The target is ChrR, a putative negative regulator of transcription from bacteria: MDKPLVFPALLSNPRQWDDRDWEPFREGIEISWVHRPDSEEGPSSAFLRYGPGASVPAHQHPAFEYILVLEGSQTDDNGCHQAGSLVINPPGTGHAVRSEEGCLVLAIWEQPVRFTKTTS

The starting design is an 84-residue minibinder: SARAVLEGLSEERIRALEDDIERLIEREFVKGFKERVREILARFGITNESVFVIIMLRVLARKYPGDEEAVEEAFQRIMNRYHQ

The site centres on the target's strand from Glu23 through Pro24 and Phe25 to Arg26. Around it lie the target's acidic Asp21, Glu27 and Glu30, basic Arg36 and Lys117, and hydrophobic Trp22, Ile31, Trp33 and Phe115. The binder meets this surface mainly with helices 4 and 5, with additional contacts from helices 1 and 3.

Every structure here is computed, and every outcome comes from comparing modelled interfaces rather than from measurement. Each trial mutates the best design so far, called the template, and is judged against it.

## Trial 1

What does R3E + H83Y do to the starting design?

Prediction: Modelled binding is weaker. In the template, Arg3 on helix 1 forms a salt bridge with target Glu27, while His83 on helix 5 nestles against target Glu23, Phe25, Ile31 and Trp33. The variant cannot be placed reliably. Repulsion between the new glutamate and target Glu27 is a plausible cause, though the mutations are not tested apart.

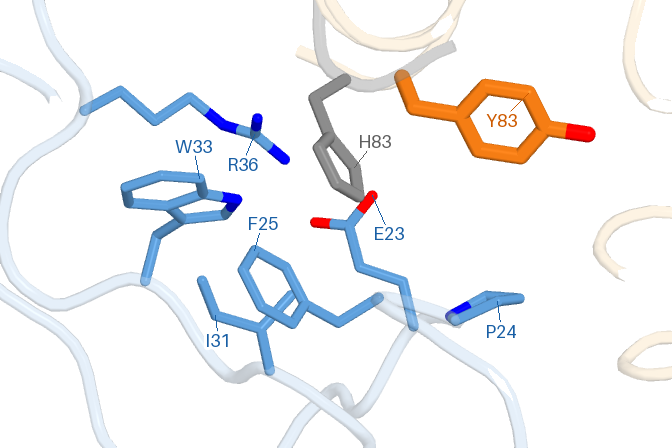
H83Y near target Phe25, Ile31 and Trp33, with the old side chain gray, the new one orange and target residues blue. In every panel, a dashed line is a polar contact in that particular model; the text follows the consensus of the predictions, so the two can differ.

## Trial 2

How does K34Y + H83N fare?

Prediction: It underperforms by a wide margin in silico, with no trustworthy docking position. Tyrosine removes the charge that lets Lys34, on binder helix 3, pair with target Glu23. Asparagine offers less surface than the histidine ring to target Phe25 and Trp33. Either loss could matter.

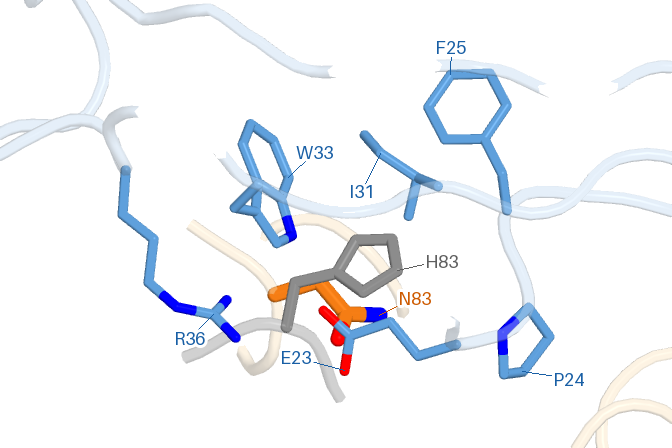
H83N laid onto the template's pose, beside target Phe25, Ile31 and Trp33.

## Trial 3

What follows from E49L + F75Y + Q76N?

Prediction: The combination is predicted to diminish binding greatly. The template's Glu49, on helix 4, rests on target Pro24, while its Phe75 and Gln76, on helix 5, meet target Arg26 and Phe115 respectively. An added hydroxyl or a shortened amide might disturb that fit, but the variant's placement is too uncertain to tell.

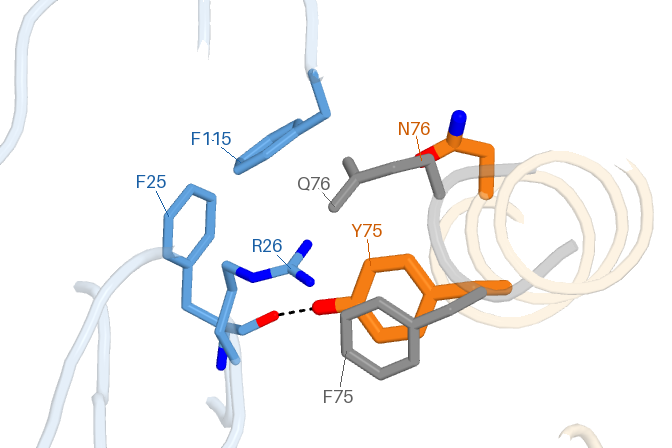
F75Y + Q76N with target Phe25, Arg26 and Phe115.

## Trial 4

How does E72D + H83F compare with the template?

Prediction: Computed binding is much weaker, and no dependable complex emerges. Binder Glu72, on helix 5, forms a salt bridge with target Arg26 that the shorter aspartate may struggle to reach. Phenylalanine cannot reproduce the hydrogen bond from binder His83 to the backbone of target Pro24. The starting design remains the template.

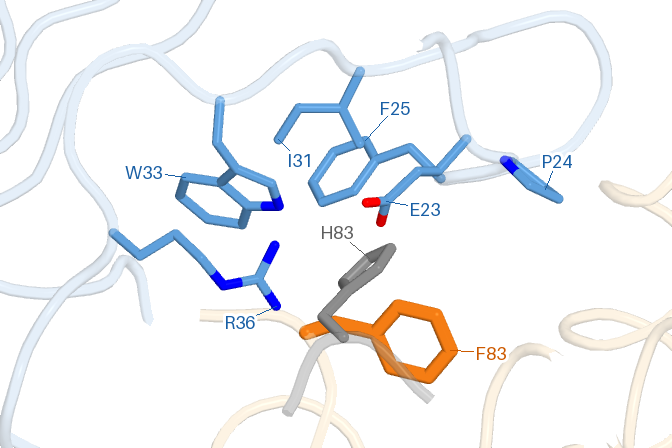
H83F among target Pro24, Phe25, Trp33 and Arg36.

## Trial 5

What is the effect of K34R + I54L?

Prediction: The pair outperforms the template in silico. Binder Arg34 keeps the lysine's salt bridge to target Glu23, lies against that residue and also bridges to target Asp21. On helix 4, binder Leu54 touches target Glu27 as isoleucine does, and binder Met79 picks up contact with target Pro24. Arginine's broad charged group may suit the two acids, although its share of the gain is not isolated. Both mutations are carried forward.

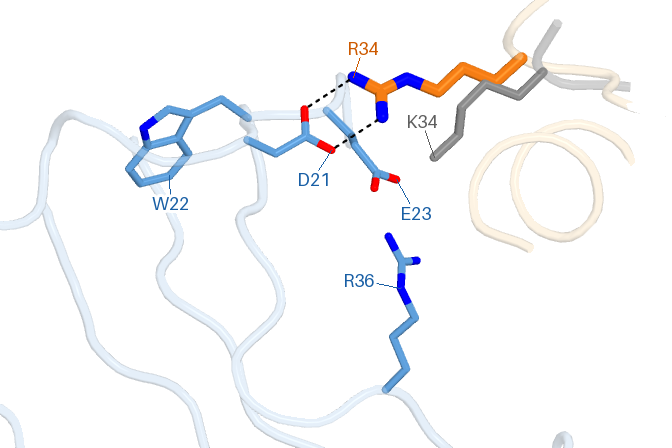
K34R with target Asp21, Glu23 and Arg36.

## Trial 6

What happens with the charge reversal E49K?

Prediction: It is predicted to boost binding. Binder Glu49 only leans on target Pro24. Lysine keeps that contact, forms salt bridges with target Asp21 and Glu23, and hydrogen-bonds to the backbone of target Trp22. Replacing a negative charge with a positive one beside two acids probably explains the gain.

Nearby, binder Arg34 gives up its bridge to target Asp21, while binder Tyr82 and His83 gain hydrogen bonds to target Glu23 and Trp33 respectively. E49K joins the template.

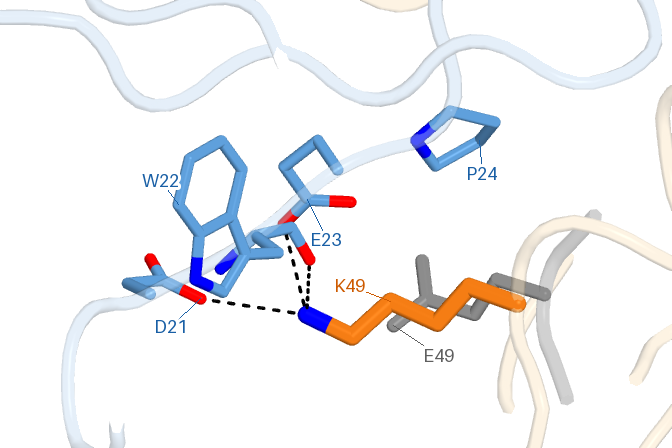
E49K beside target Asp21, Trp22, Glu23 and Pro24.

## Trial 7

What does K49R do at the same position?

Prediction: Modelled binding is essentially unchanged. Arginine reproduces the lysine's salt bridges to target Asp21 and Glu23 and its hydrogen bond to the target's Trp22 backbone, suggesting that either long, positive side chain can serve. The template keeps Lys49.

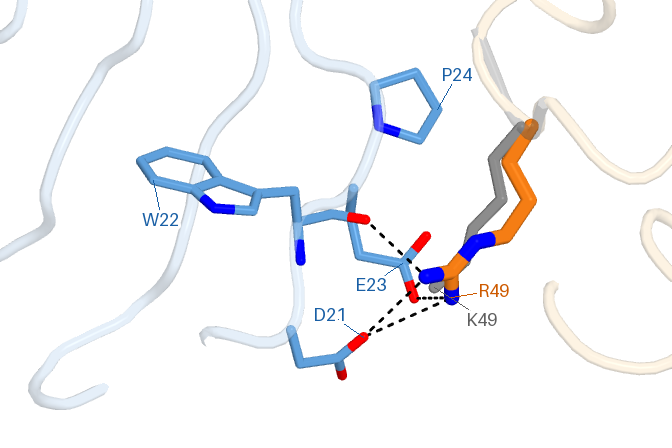
K49R beside target Asp21, Trp22, Glu23 and Pro24.

## Trial 8

How does the design respond to V53T + E72L + M79W?

Prediction: Expected binding is far weaker, and the variant's position on the target is unresolved. Threonine adds polarity where binder Val53, on helix 4, fits against target Pro24, Arg26 and Glu27. Leucine cannot form the salt bridge to target Arg26, and tryptophan adds bulk where binder Met79, on helix 5, meets target Phe25. Any of these could contribute.

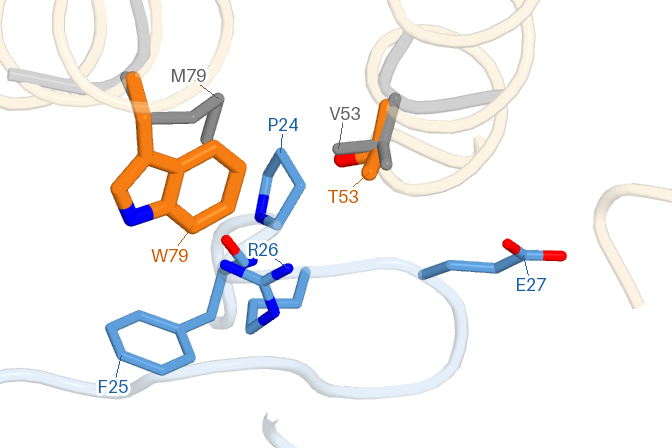
V53T + M79W superimposed on the template's pose, with target Pro24, Phe25, Arg26 and Glu27.

## Trial 9

What comes of K49R + S50I?

Prediction: This variant underperforms badly in silico. Binder Ser50, on helix 4, only grazes target Pro24 and Glu30, whereas isoleucine presses on both. Binder Arg49 retains the salt bridges, but the hydrogen bond to target Trp22 and the packing against target Glu23 and Pro24 disappear. Since K49R alone is neutral, isoleucine is the likely cause, perhaps by crowding the arginine or placing a nonpolar group against an acid.

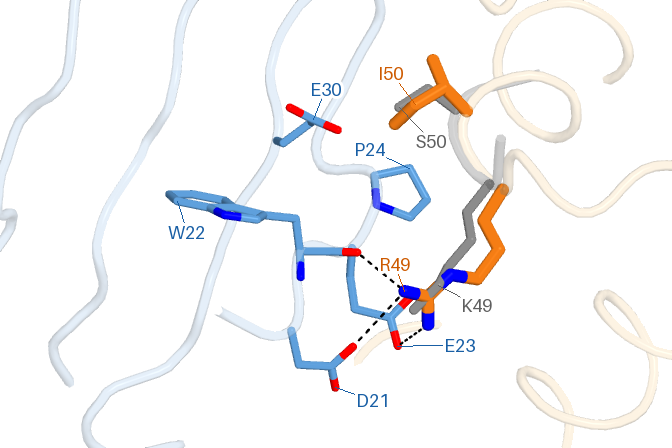
K49R + S50I with target Asp21, Glu23, Pro24 and Glu30.

## Trial 10

Where does F44Y + S50N + M56L leave the design?

Prediction: Computed binding is stronger. Unlike serine, binder Asn50 settles against target Glu30 and hydrogen-bonds to it, as an amide readily can with a carboxylate. Binder positions 44, on helix 3, and 56, on helix 4, have no consistent target contact before or after. That makes S50N the likeliest contributor, though indirect effects of the others remain possible. All three enter the template.

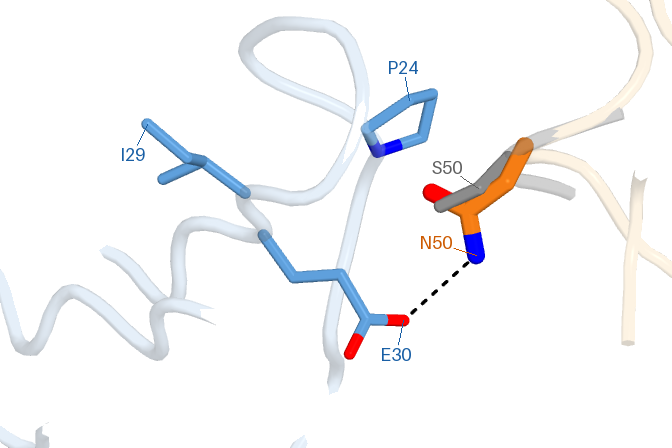
S50N with target Pro24, Ile29 and Glu30.

## Trial 11

What is the result of L54V + L57Y + H83Y?

Prediction: The variant performs about as well as the template in silico. Binder Val54 still meets target Glu27, while position 57 loses its faint contact there. Binder Tyr83 keeps the hydrogen bonds to target Pro24 and Arg36, loses the one to Trp33 and adds contact with Ile31. Small packing changes occur elsewhere, and gains and losses may cancel. Tyrosine's tolerance here casts suspicion on R3E in trial 1, although the background differs. None of these mutations is kept.

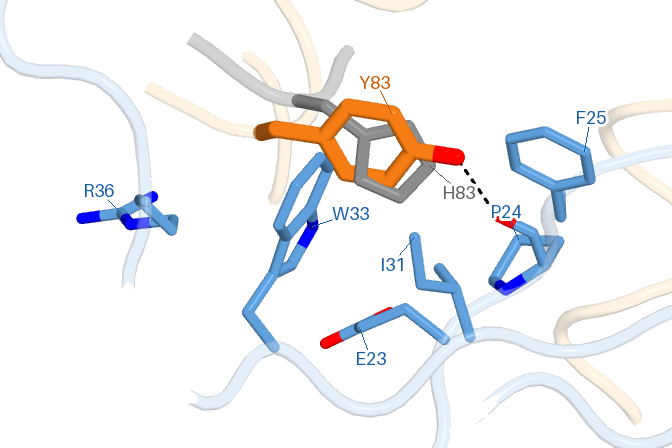
H83Y among target Pro24, Ile31, Trp33 and Arg36.

## Trial 12

How does K49N fare?

Prediction: It is predicted to diminish binding. Asparagine still touches target Pro24, but the salt bridges to target Asp21 and Glu23 and the hydrogen bond to Trp22 are gone. Polarity alone seems insufficient without lysine's charge and reach.

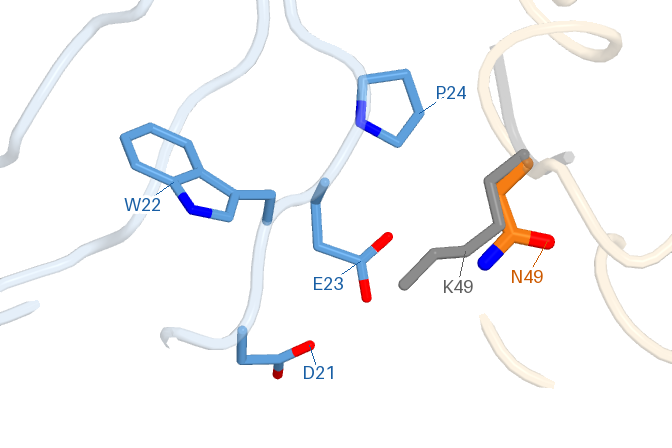
K49N beside target Asp21, Trp22, Glu23 and Pro24.

## Trial 13

What does E69T + Q76W do on helix 5?

Prediction: The pair underperforms in silico. Binder position 69 has no lasting target contact in either the template or the variant. Binder Gln76 touches target Phe115, and tryptophan extends that contact to target Phe25 and Arg26. The contacts do not explain the decline, a reminder that touching more of the target need not help.

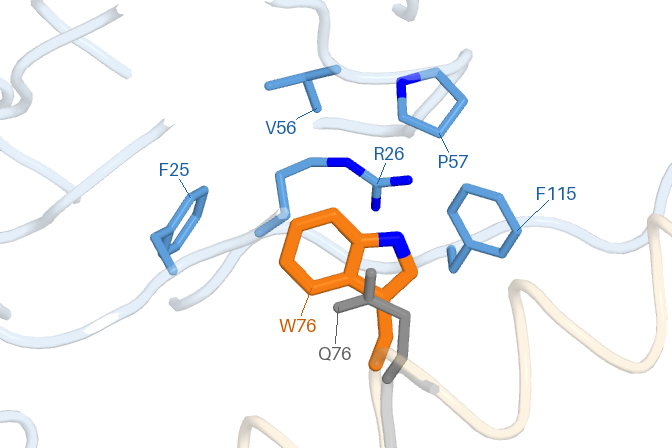
Q76W with target Phe25, Arg26 and Phe115.

## Trial 14

What follows from R34N?

Prediction: Modelled binding is much weaker, and the binder finds no convincing placement. The template's Arg34 pairs with target Glu23 while sitting near the like-charged target Arg36. A short, neutral asparagine removes both the attraction and the possible repulsion, so the salt bridge appears to matter more.

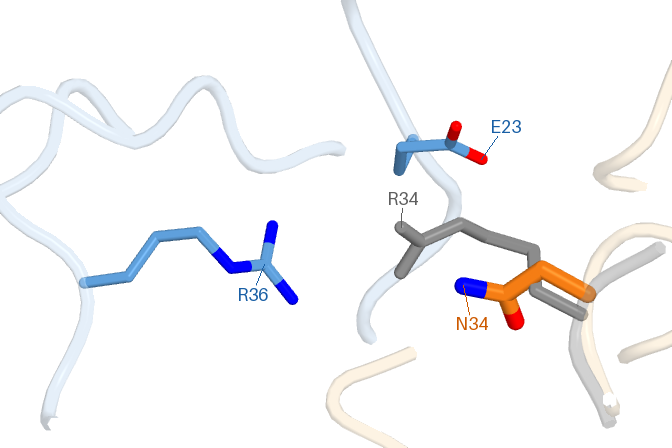
R34N overlaid on the template's pose, with target Glu23 and Arg36.

## Trial 15

How does R34M + Y82F compare?

Prediction: It is expected to diminish binding sharply. Binder Met34 merely brushes target Glu23, with no salt bridge. On helix 5, binder Phe82 keeps contact with target Pro24 but lacks the hydroxyl that bonds to Glu23. Binder Lys49 also loses its links to target Asp21 and Trp22, suggesting that the polar contacts around this acidic patch support one another.

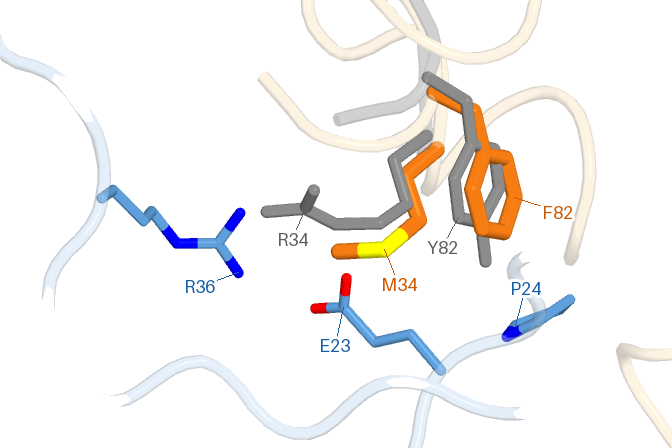
R34M + Y82F with target Glu23, Pro24 and Arg36.

## Trial 16

What happens with the charge reversal E72K?

Prediction: Computed binding is far weaker. Binder Glu72 pairs with target Arg26, whereas lysine makes no persistent contact with the target. This lone mutation points to a need for negative charge opposite that arginine, consistent with the variant containing E72L. The variant containing E72D hints that length matters too.

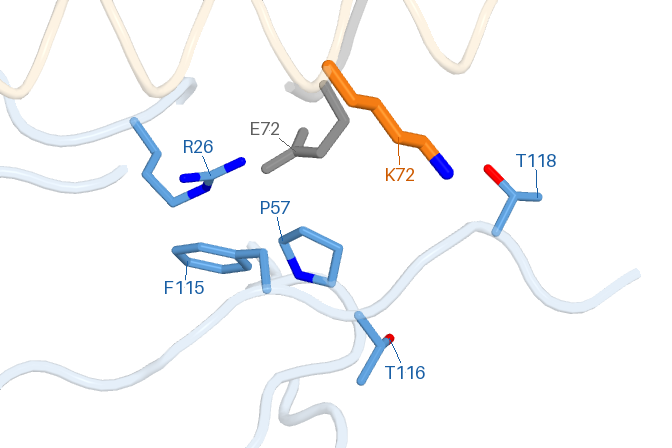
E72K with target Arg26, Pro57 and Phe115.

## Trial 17

What is the effect of K49L?

Prediction: The design underperforms heavily in silico. Leucine preserves contact with target Pro24 but can form neither the salt bridges nor the hydrogen bond of lysine. The drop exceeds that for asparagine, perhaps because a hydrocarbon is a poorer neighbour than an amide for target Asp21 and Glu23.

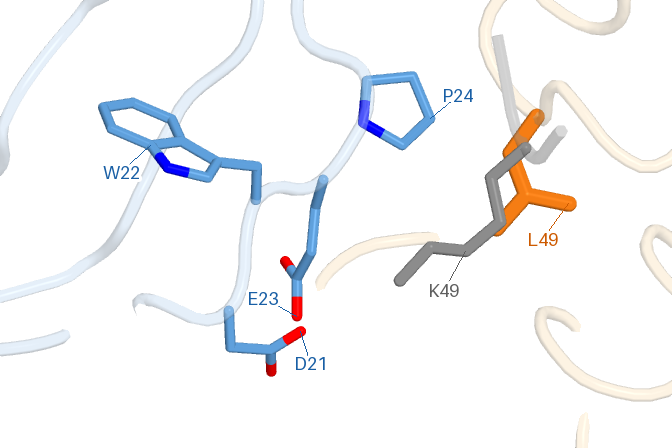
K49L beside target Asp21, Trp22, Glu23 and Pro24.

## Trial 18

What comes of L54W + E69Q + F75Y?

Prediction: Expected binding is much weaker, with no reliable arrangement of the complex. The template's Leu54 and Phe75 lie against target Glu27 and Arg26 respectively, while its Glu69 has no regular partner. Larger side chains at the two contact positions may not fit. F75Y also features in trial 3, but is not isolated in either case.

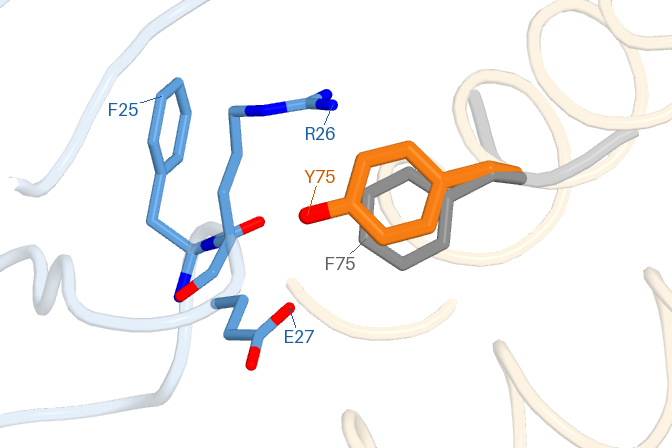
F75Y placed on the template's pose, with target Phe25, Arg26 and Glu27.

## Trial 19

How does the design respond to E73K + F75M?

Prediction: The pair is predicted to diminish binding greatly. On helix 5, binder Glu73 skims target Lys117 and Ser120, and binder Phe75 rests against target Arg26. Neither replacement holds a target contact. Losing a flat ring against arginine may be costly, as may adding positive charge near target Lys117. The template is unchanged.

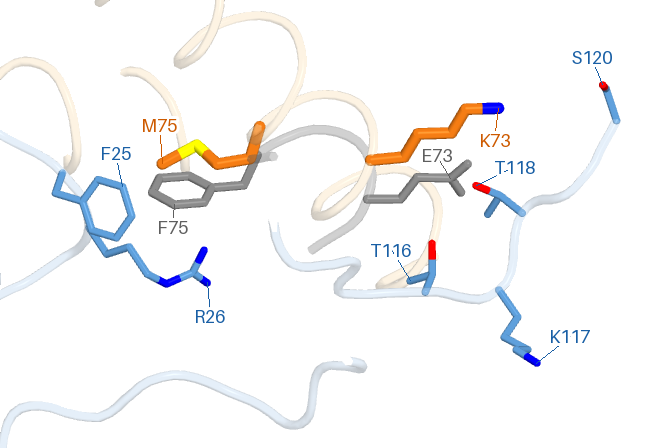
E73K + F75M with target Arg26, Lys117 and Ser120.

## What this target wants

The best design is the template from trial 10, which carries K34R + F44Y + E49K + S50N + I54L + M56L and far outperforms the starting design in silico: SARAVLEGLSEERIRALEDDIERLIEREFVKGFRERVREILARYGITNKNVFVLILLRVLARKYPGDEEAVEEAFQRIMNRYHQ

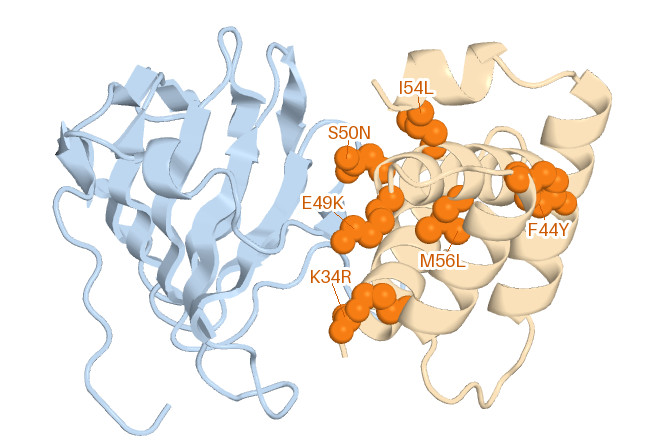
The final complex, with the target pale blue, the binder pale orange and side chains that differ from the start as orange spheres.

This design's interface is modelled with confidence, and the predictions favor long, positive side chains facing the target's Asp21 and Glu23. Lysine or arginine suits binder position 49. Binder Arg34 and Arg38 also bridge to target Glu23, and binder Tyr82 adds a hydrogen bond to it. Opposite target Arg26, the favored binder residues are the acidic Glu72 and aromatic Phe75. A hydrogen-bonding asparagine at binder position 50 appears to suit target Glu30, and binder Arg3 complements target Glu27.

Between these polar anchors, the predictions favor keeping moderately sized side chains: hydrophobic ones at binder positions 53, 54 and 79, and glutamine at 76. Binder position 83 seems to prefer a ring that can hydrogen-bond, either histidine or tyrosine.

Single mutations argue most clearly against removing the positive charge at binder position 34 or 49, or reversing the charge at 72. Combined mutations suggest, less firmly, avoiding glutamate at 3, isoleucine at 50, tyrosine or methionine at 75, and tryptophan at 54, 76 or 79.